Mutating a minibinder against an insect acetyltransferase-like protein

The binder covered a largely helical surface of the thialysine N-epsilon-acetyltransferase-like protein from Chrysoperla carnea, where exposed hydrophobic side chains lay among charged ones, next to stretches of strand and loop. All structures here were predicted, and the binding outcomes were computed from those structures rather than measured.

Target sequence: MDFNNIRIRKAVSNDMIYVAAMIKELAAFENLPDAPQIDHKKLIEDGFESKKPAFKCFVAECLSTNTLVGHAIYFPIYSSWEGRSMFLEDLFVKREYRNHHIGSNLIKAIAKEAFNENCIRIDLHLLSSESPARGFYKKLNAVNLTKNGEGSDWNYVRFRKEAIAKLAE

Starting binder, 78 residues: DDEDELTEEDFEREFEILAEVFRAIIEDYREKGPKGDPEEFRSTLAMAANQFVALAIMYLIYLVSKQFGPEAAELLSR

In silico complex, binder last:
């Protein structure tokens, strides 16, 4: 495989069928194969056809094989304390392409955009003790707030769809 | 490092996911009918075919390596 011929580029709507497949691959690897509830059509609708796109996406393309081998999904968020920020929802590189800088180049593309948009930080969540990605992010100088005691004081709370509907009555 | 090595089950899962991609491409084309763009359909299908070839070559290398050792698998890379 030619790891020197990888292009990081913004995704187009036709990439979403492959991005959806990669989301399924990641979910299966994490032993949650039924967790993805949306398909490529929903990704196209929400990310490309909406007046207010819900997310942004980079893809990693292997030019020698003309295949997609990774992606990253991210979106702007806002901190009432620190201002403009980005949230990294997904970062995935196919297992056979890992450890060849593709993941870091996806992050660097997002970081360049975040820097140019004057974002103060990029936030992400990792699965707790089962995430092998901790070393990867640490090498890129990410700080684990939960392990440092900073994030452990915050609870993650959710109104599910049923609760939202009741409140909106 | 040991988690980076693909298993037989991993290859099977990837082939199943790719089969779903081919089916979705065909279904999208059927839904669009005359409104669809044949060039977009062919381009999307061509990339899916490339994904399949890449996966199949990697699976063949995996099988040869398992049965005949890594030296035999290297012959496939020429």

The binder's first helix laid Ile17 and Val21 against the target between Ile17 and Glu25. Its second helix reached target Tyr18 and the strand around Thr67, while its N-terminal loop met target Arg95. Each new design was made from, and compared with, the best so far, called the working design.

D28P, in the first helix, was predicted to impair binding. Binder Asp28 had hydrogen-bonded to target His40 and formed a salt bridge with target Lys41. Proline made no lasting contact, and the bridge from binder Glu31 to Lys41 also disappeared. Both the lost polar contacts and proline's tendency to distort helices may have contributed.

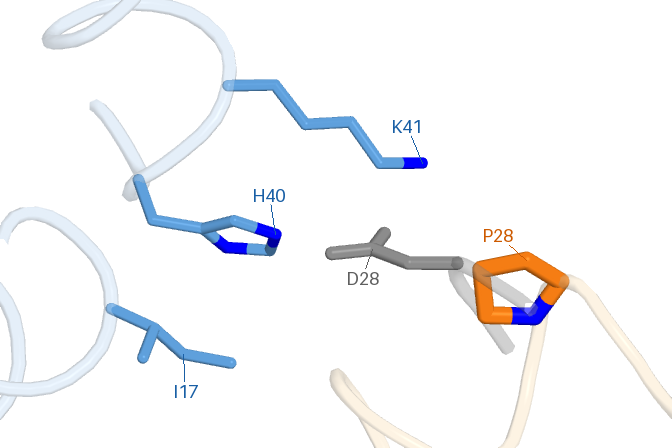
D28P with target Ile17, His40 and Lys41, showing the old side chain in gray, the new one in orange and target residues in blue. Here and below, any dashes link polar atoms that lie close in one sampled model; the text goes by what most predictions agree on, which may be fewer bonds.

E3Y, in the N-terminal loop, left predicted affinity about the same. Binder Glu3 had made a backbone hydrogen bond to target Arg95, whereas tyrosine rested against target Phe29 and Arg98. The exchange brought no apparent gain, and the starting sequence remained the working design.

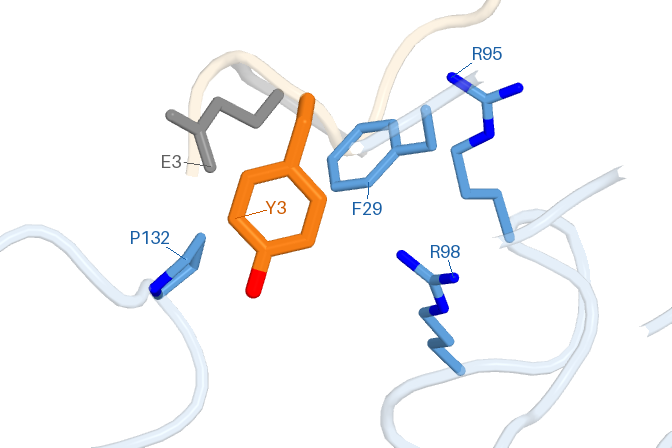
E3Y with target Phe29, Arg95, Arg98 and Pro132.

E3Q also ranked level with the working design and was not kept. Glutamine removed the negative charge while preserving the backbone hydrogen bond to target Arg95, suggesting that the charge mattered little here.

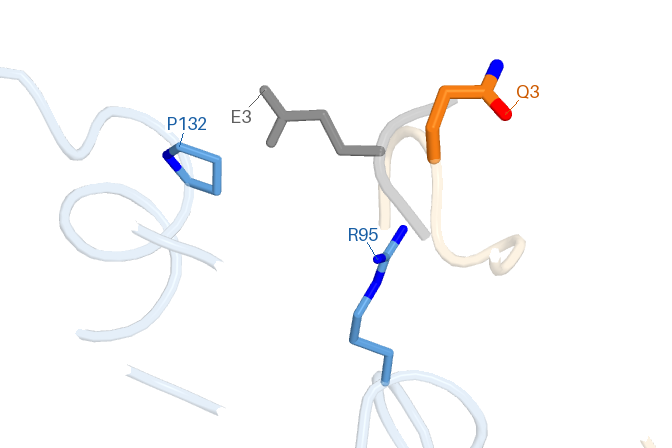
E3Q with target Arg95 and Pro132.

E40Q, in the second helix, had little effect on predicted binding. Binder Glu40 had only grazed target Asn14, and glutamine settled more closely against it. Binder Asp4 also gained a salt bridge to target Arg98, but these additions did not lift the design, and it was set aside.

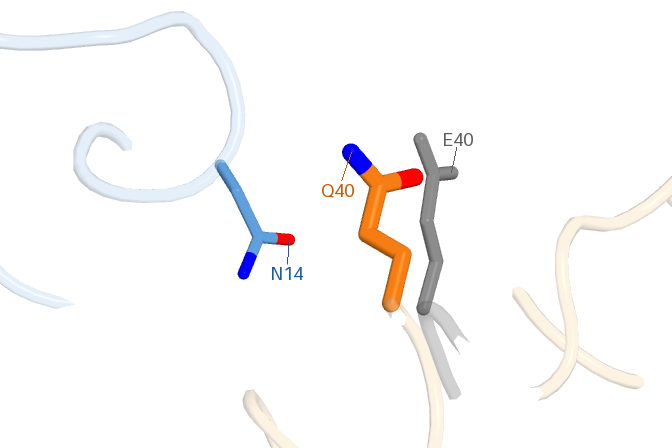
E40Q beside target Asn14.

With E3K, predicted affinity again held steady. Lysine gave up the backbone hydrogen bond and merely brushed target Phe29 and Arg95. This loop position seemed to tolerate even a charge reversal, and the working design retained glutamate.

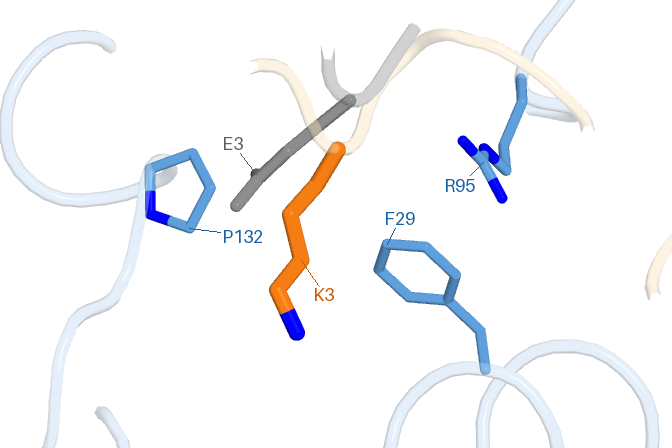
E3K with target Phe29, Arg95 and Pro132.

T44Q, in the second helix, was predicted to improve binding. Binder Thr44 had leaned on target Tyr18 and made a backbone hydrogen bond to it. Glutamine kept that bond, added a side-chain hydrogen bond to Tyr18, and reached target Asn14, lying against it and bonding to its backbone. The longer amide probably reached polar partners that threonine could not, outweighing some packing lost at binder Asp28 and Ala48. T44Q entered the working design.

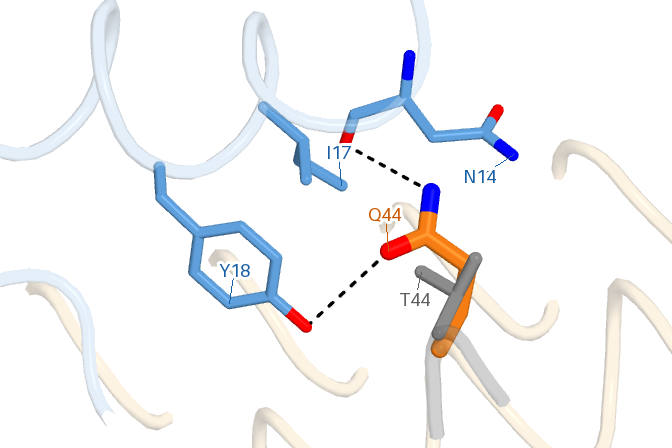
T44Q with target Asn14, Ile17 and Tyr18.

Predicted affinity decreased with D28N. Asparagine, similar in shape to aspartate but neutral, preserved the hydrogen bond to target His40 and lost the salt bridge to target Lys41. The missing charge was a plausible cause, although binder Asn50 also shifted its hydrogen bond from the backbone of target Asn66 to that of Thr65. The binder kept Asp28.

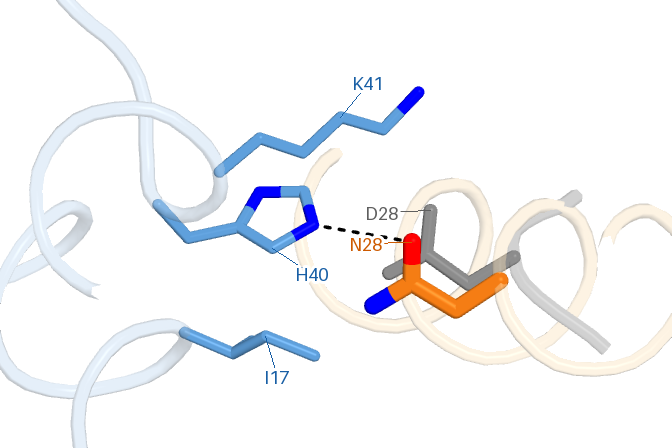
D28N with target Ile17, His40 and Lys41.

A24Q, in the first helix, ranked about the same and was left behind. Binder Ala24 had sat at the edge of contact with target Ile17 and His40. Glutamine pressed against His40, but the salt bridge between binder Glu20 and target Lys24 vanished, so gain and loss may have cancelled.

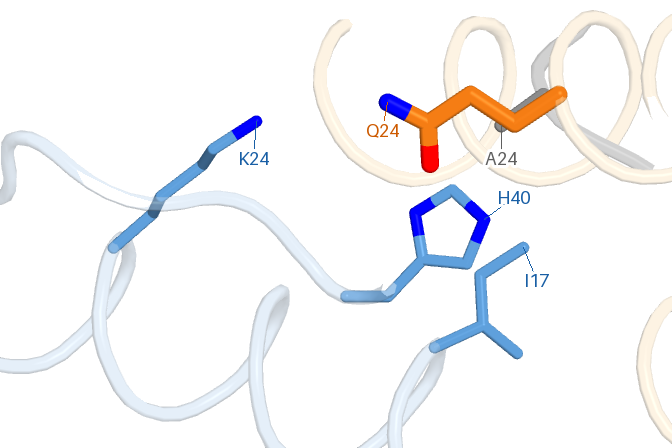
A24Q with target Ile17, Lys24 and His40.

E14R, also in the first helix, increased predicted affinity. Binder Glu14 had held a negative charge close to target Glu25 and Glu96. Arginine still lay against Glu25 and now formed salt bridges with both acids. Turning repulsion into attraction likely outweighed the nearby positive charge of target Lys94 and the contacts lost at binder Asn50 and Met58. The working design now carried T44Q+E14R.

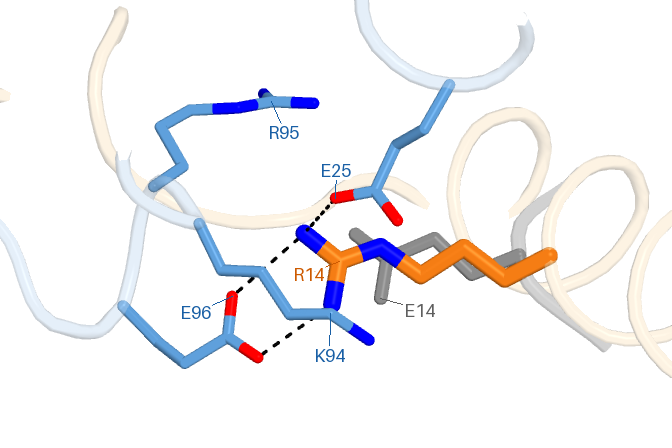
E14R with target Glu25, Lys94, Arg95 and Glu96.

D10Y+A48F, with a mutation in each helix, made no clear difference to predicted binding. Binder Tyr10 replaced aspartate's salt bridge to target Arg95 with packing and a hydrogen bond to that residue's backbone, and also bonded to target Glu96. Binder Phe48 simply kept alanine's backbone hydrogen bond to target Tyr18. Elsewhere, the binder's N-terminal loop gained contacts while its Glu40 lost a hydrogen bond to target Asn14. Neither mutation was carried forward.

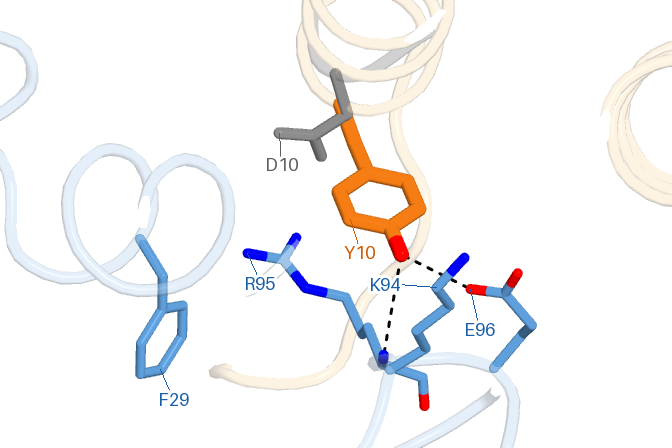
D10Y with target Phe29, Lys94, Arg95 and Glu96.

P34G, in the loop between the helices, left the ranking essentially unchanged and was not adopted. Neither residue made sustained contact with the target. Binder Asp28 stopped packing against target His40, at no evident cost.

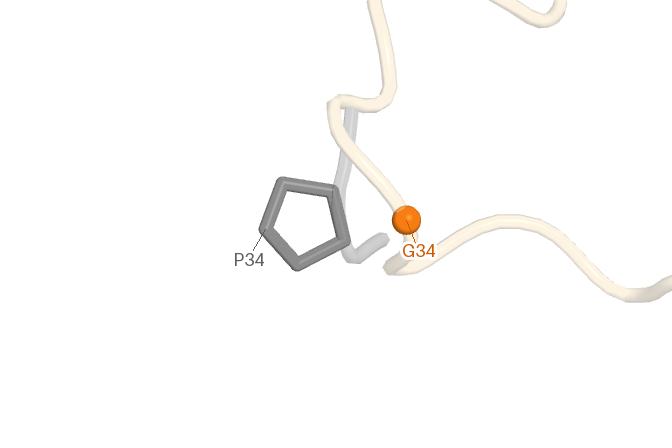
P34G, with no target residue near enough to be drawn.

E20L+M47N ranked far lower and was discarded. In the binder's first helix, leucine abolished the salt bridge from Glu20 to target Lys24 and scarcely reached the lysine. In the second, asparagine still met target Tyr18, but offered the ring a short polar group in place of methionine's flexible hydrophobic chain. Binder Asn50 also lost its packing against target Asn66. Either mutation, or both, could have caused the drop.

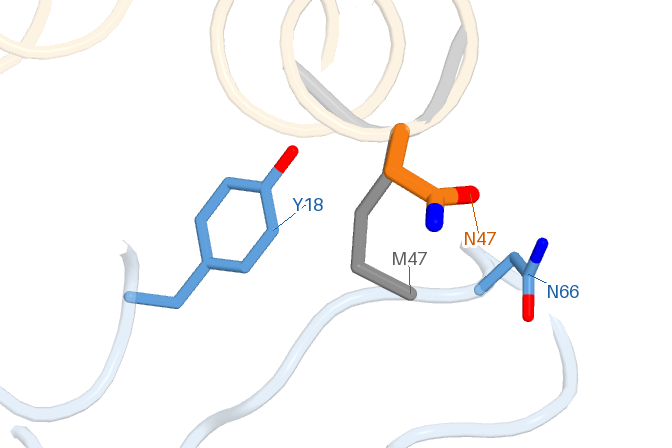
M47N with target Tyr18 and Asn66.

E3P was predicted neither to improve nor to impair binding. Like glutamate in the working design, proline only skimmed target Phe29 and Arg95. Binder Asp4 gained a salt bridge to target Arg98 as binder Glu5 lost its backbone hydrogen bond to Arg95. The loop appeared able to trade contacts freely, and the mutation was not retained.

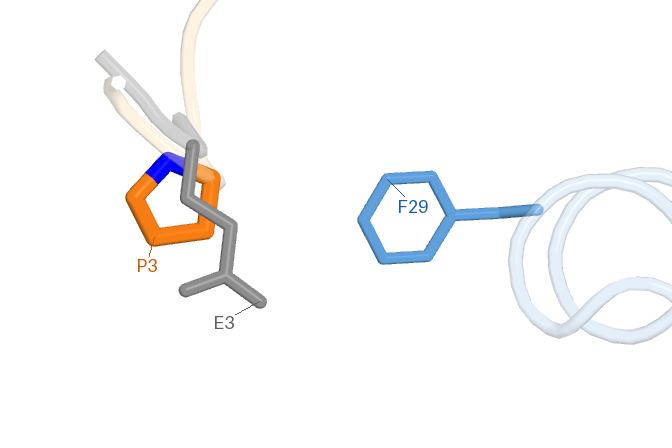
E3P beside target Phe29.

R14K gave about the same predicted affinity. Lysine preserved the salt bridges to target Glu25 and Glu96 without arginine's close approach to target Lys94, which now hydrogen-bonded to binder Gln51. This supported the inference that positive charge mattered more here than arginine's particular shape. Arg14 stayed in the working design.

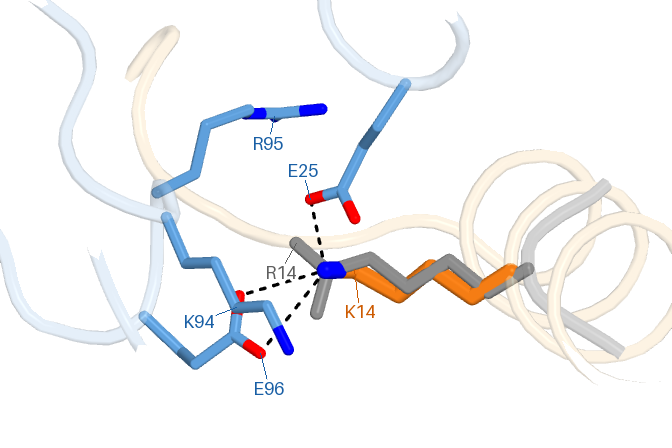
R14K with target Glu25, Lys94, Arg95 and Glu96.

E3P+E31R ranked on a par with the working design and did not replace it. Binder Pro3 made only glancing contact with target Arg95. In the first helix, binder Arg31 put a positive charge beside target Lys41, which lost its salt bridges to binder positions 28 and 31. The contacts did not explain why this was tolerated, and the result cautioned against blaming the earlier D28N outcome on the Lys41 bridge alone.

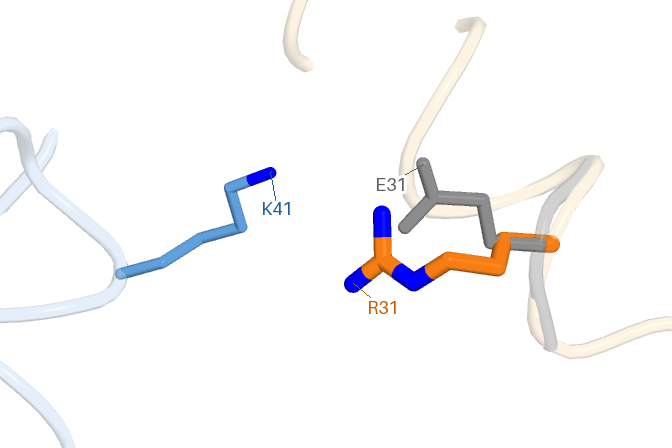
E31R beside target Lys41.

D10E+R13I, both in the first helix, ranked higher. Binder Glu10 kept aspartate's salt bridge to target Arg95 and, with its longer chain, also rested on target Phe29. Binder Ile13 maintained arginine's contact with target Ala28 and extended it to Phe29, as binder Leu6 also closed in on the ring. Better coverage of this aromatic side chain plausibly outweighed the loss of packing at binder Asp28 and of the backbone bond from binder Gln44 to target Tyr18. Neither mutation was tested alone, and both were kept.

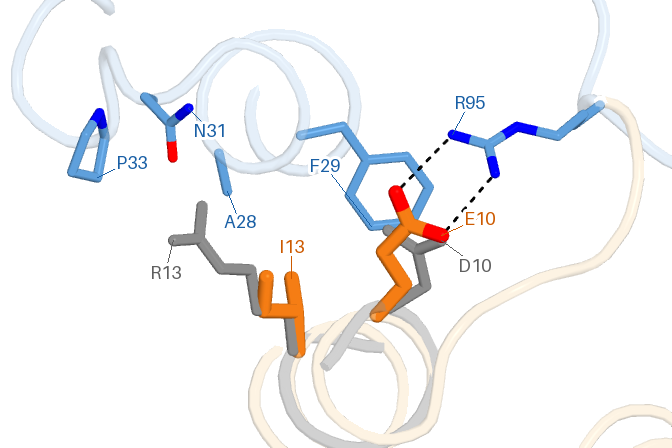
D10E+R13I with target Ala28, Phe29, Asn31, Pro33 and Arg95.

The best design overall carried D10E+R13I+E14R+T44Q. It ranked far higher than the starting binder, and its interface was predicted with confidence.

Final sequence: DDEDELTEEEFEIRFEILAEVFRAIIEDYREKGPKGDPEEFRSQLAMAANQFVALAIMYLIYLVSKQFGPEAAELLSR

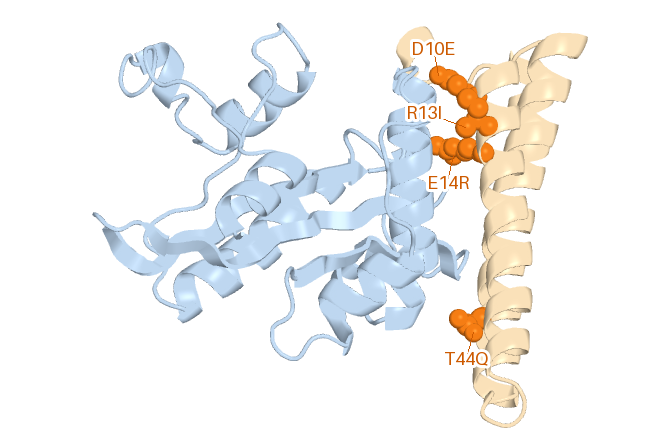
The final complex, with the target in pale blue, the binder in pale orange and the side chains that differ from the start as orange spheres.

Against this target, the predictions favored a positive side chain, arginine or lysine, at binder position 14, facing target Glu25 and Glu96. They favored glutamine over threonine at binder position 44, within hydrogen-bonding reach of target Asn14. They also favored binder Glu10 and Ile13 as a pair, a long acid and a branched hydrophobic residue that covered target Phe29 while preserving the bridge to target Arg95. Binder Ile17 and Val21 supplied nonpolar contacts in the middle of the interface, although neither was varied.

The predictions also favored keeping aspartate at binder position 28, near target His40 and Lys41, and avoiding proline or asparagine there. Binder Glu20, opposite target Lys24, and Met47, against target Tyr18, were safest left acidic and hydrophobic respectively, since replacing them together sharply decreased predicted affinity. The mutations tried at binder positions 3, 24, 31, 34, 40 and 48 offered no predicted advantage, even where they added contacts.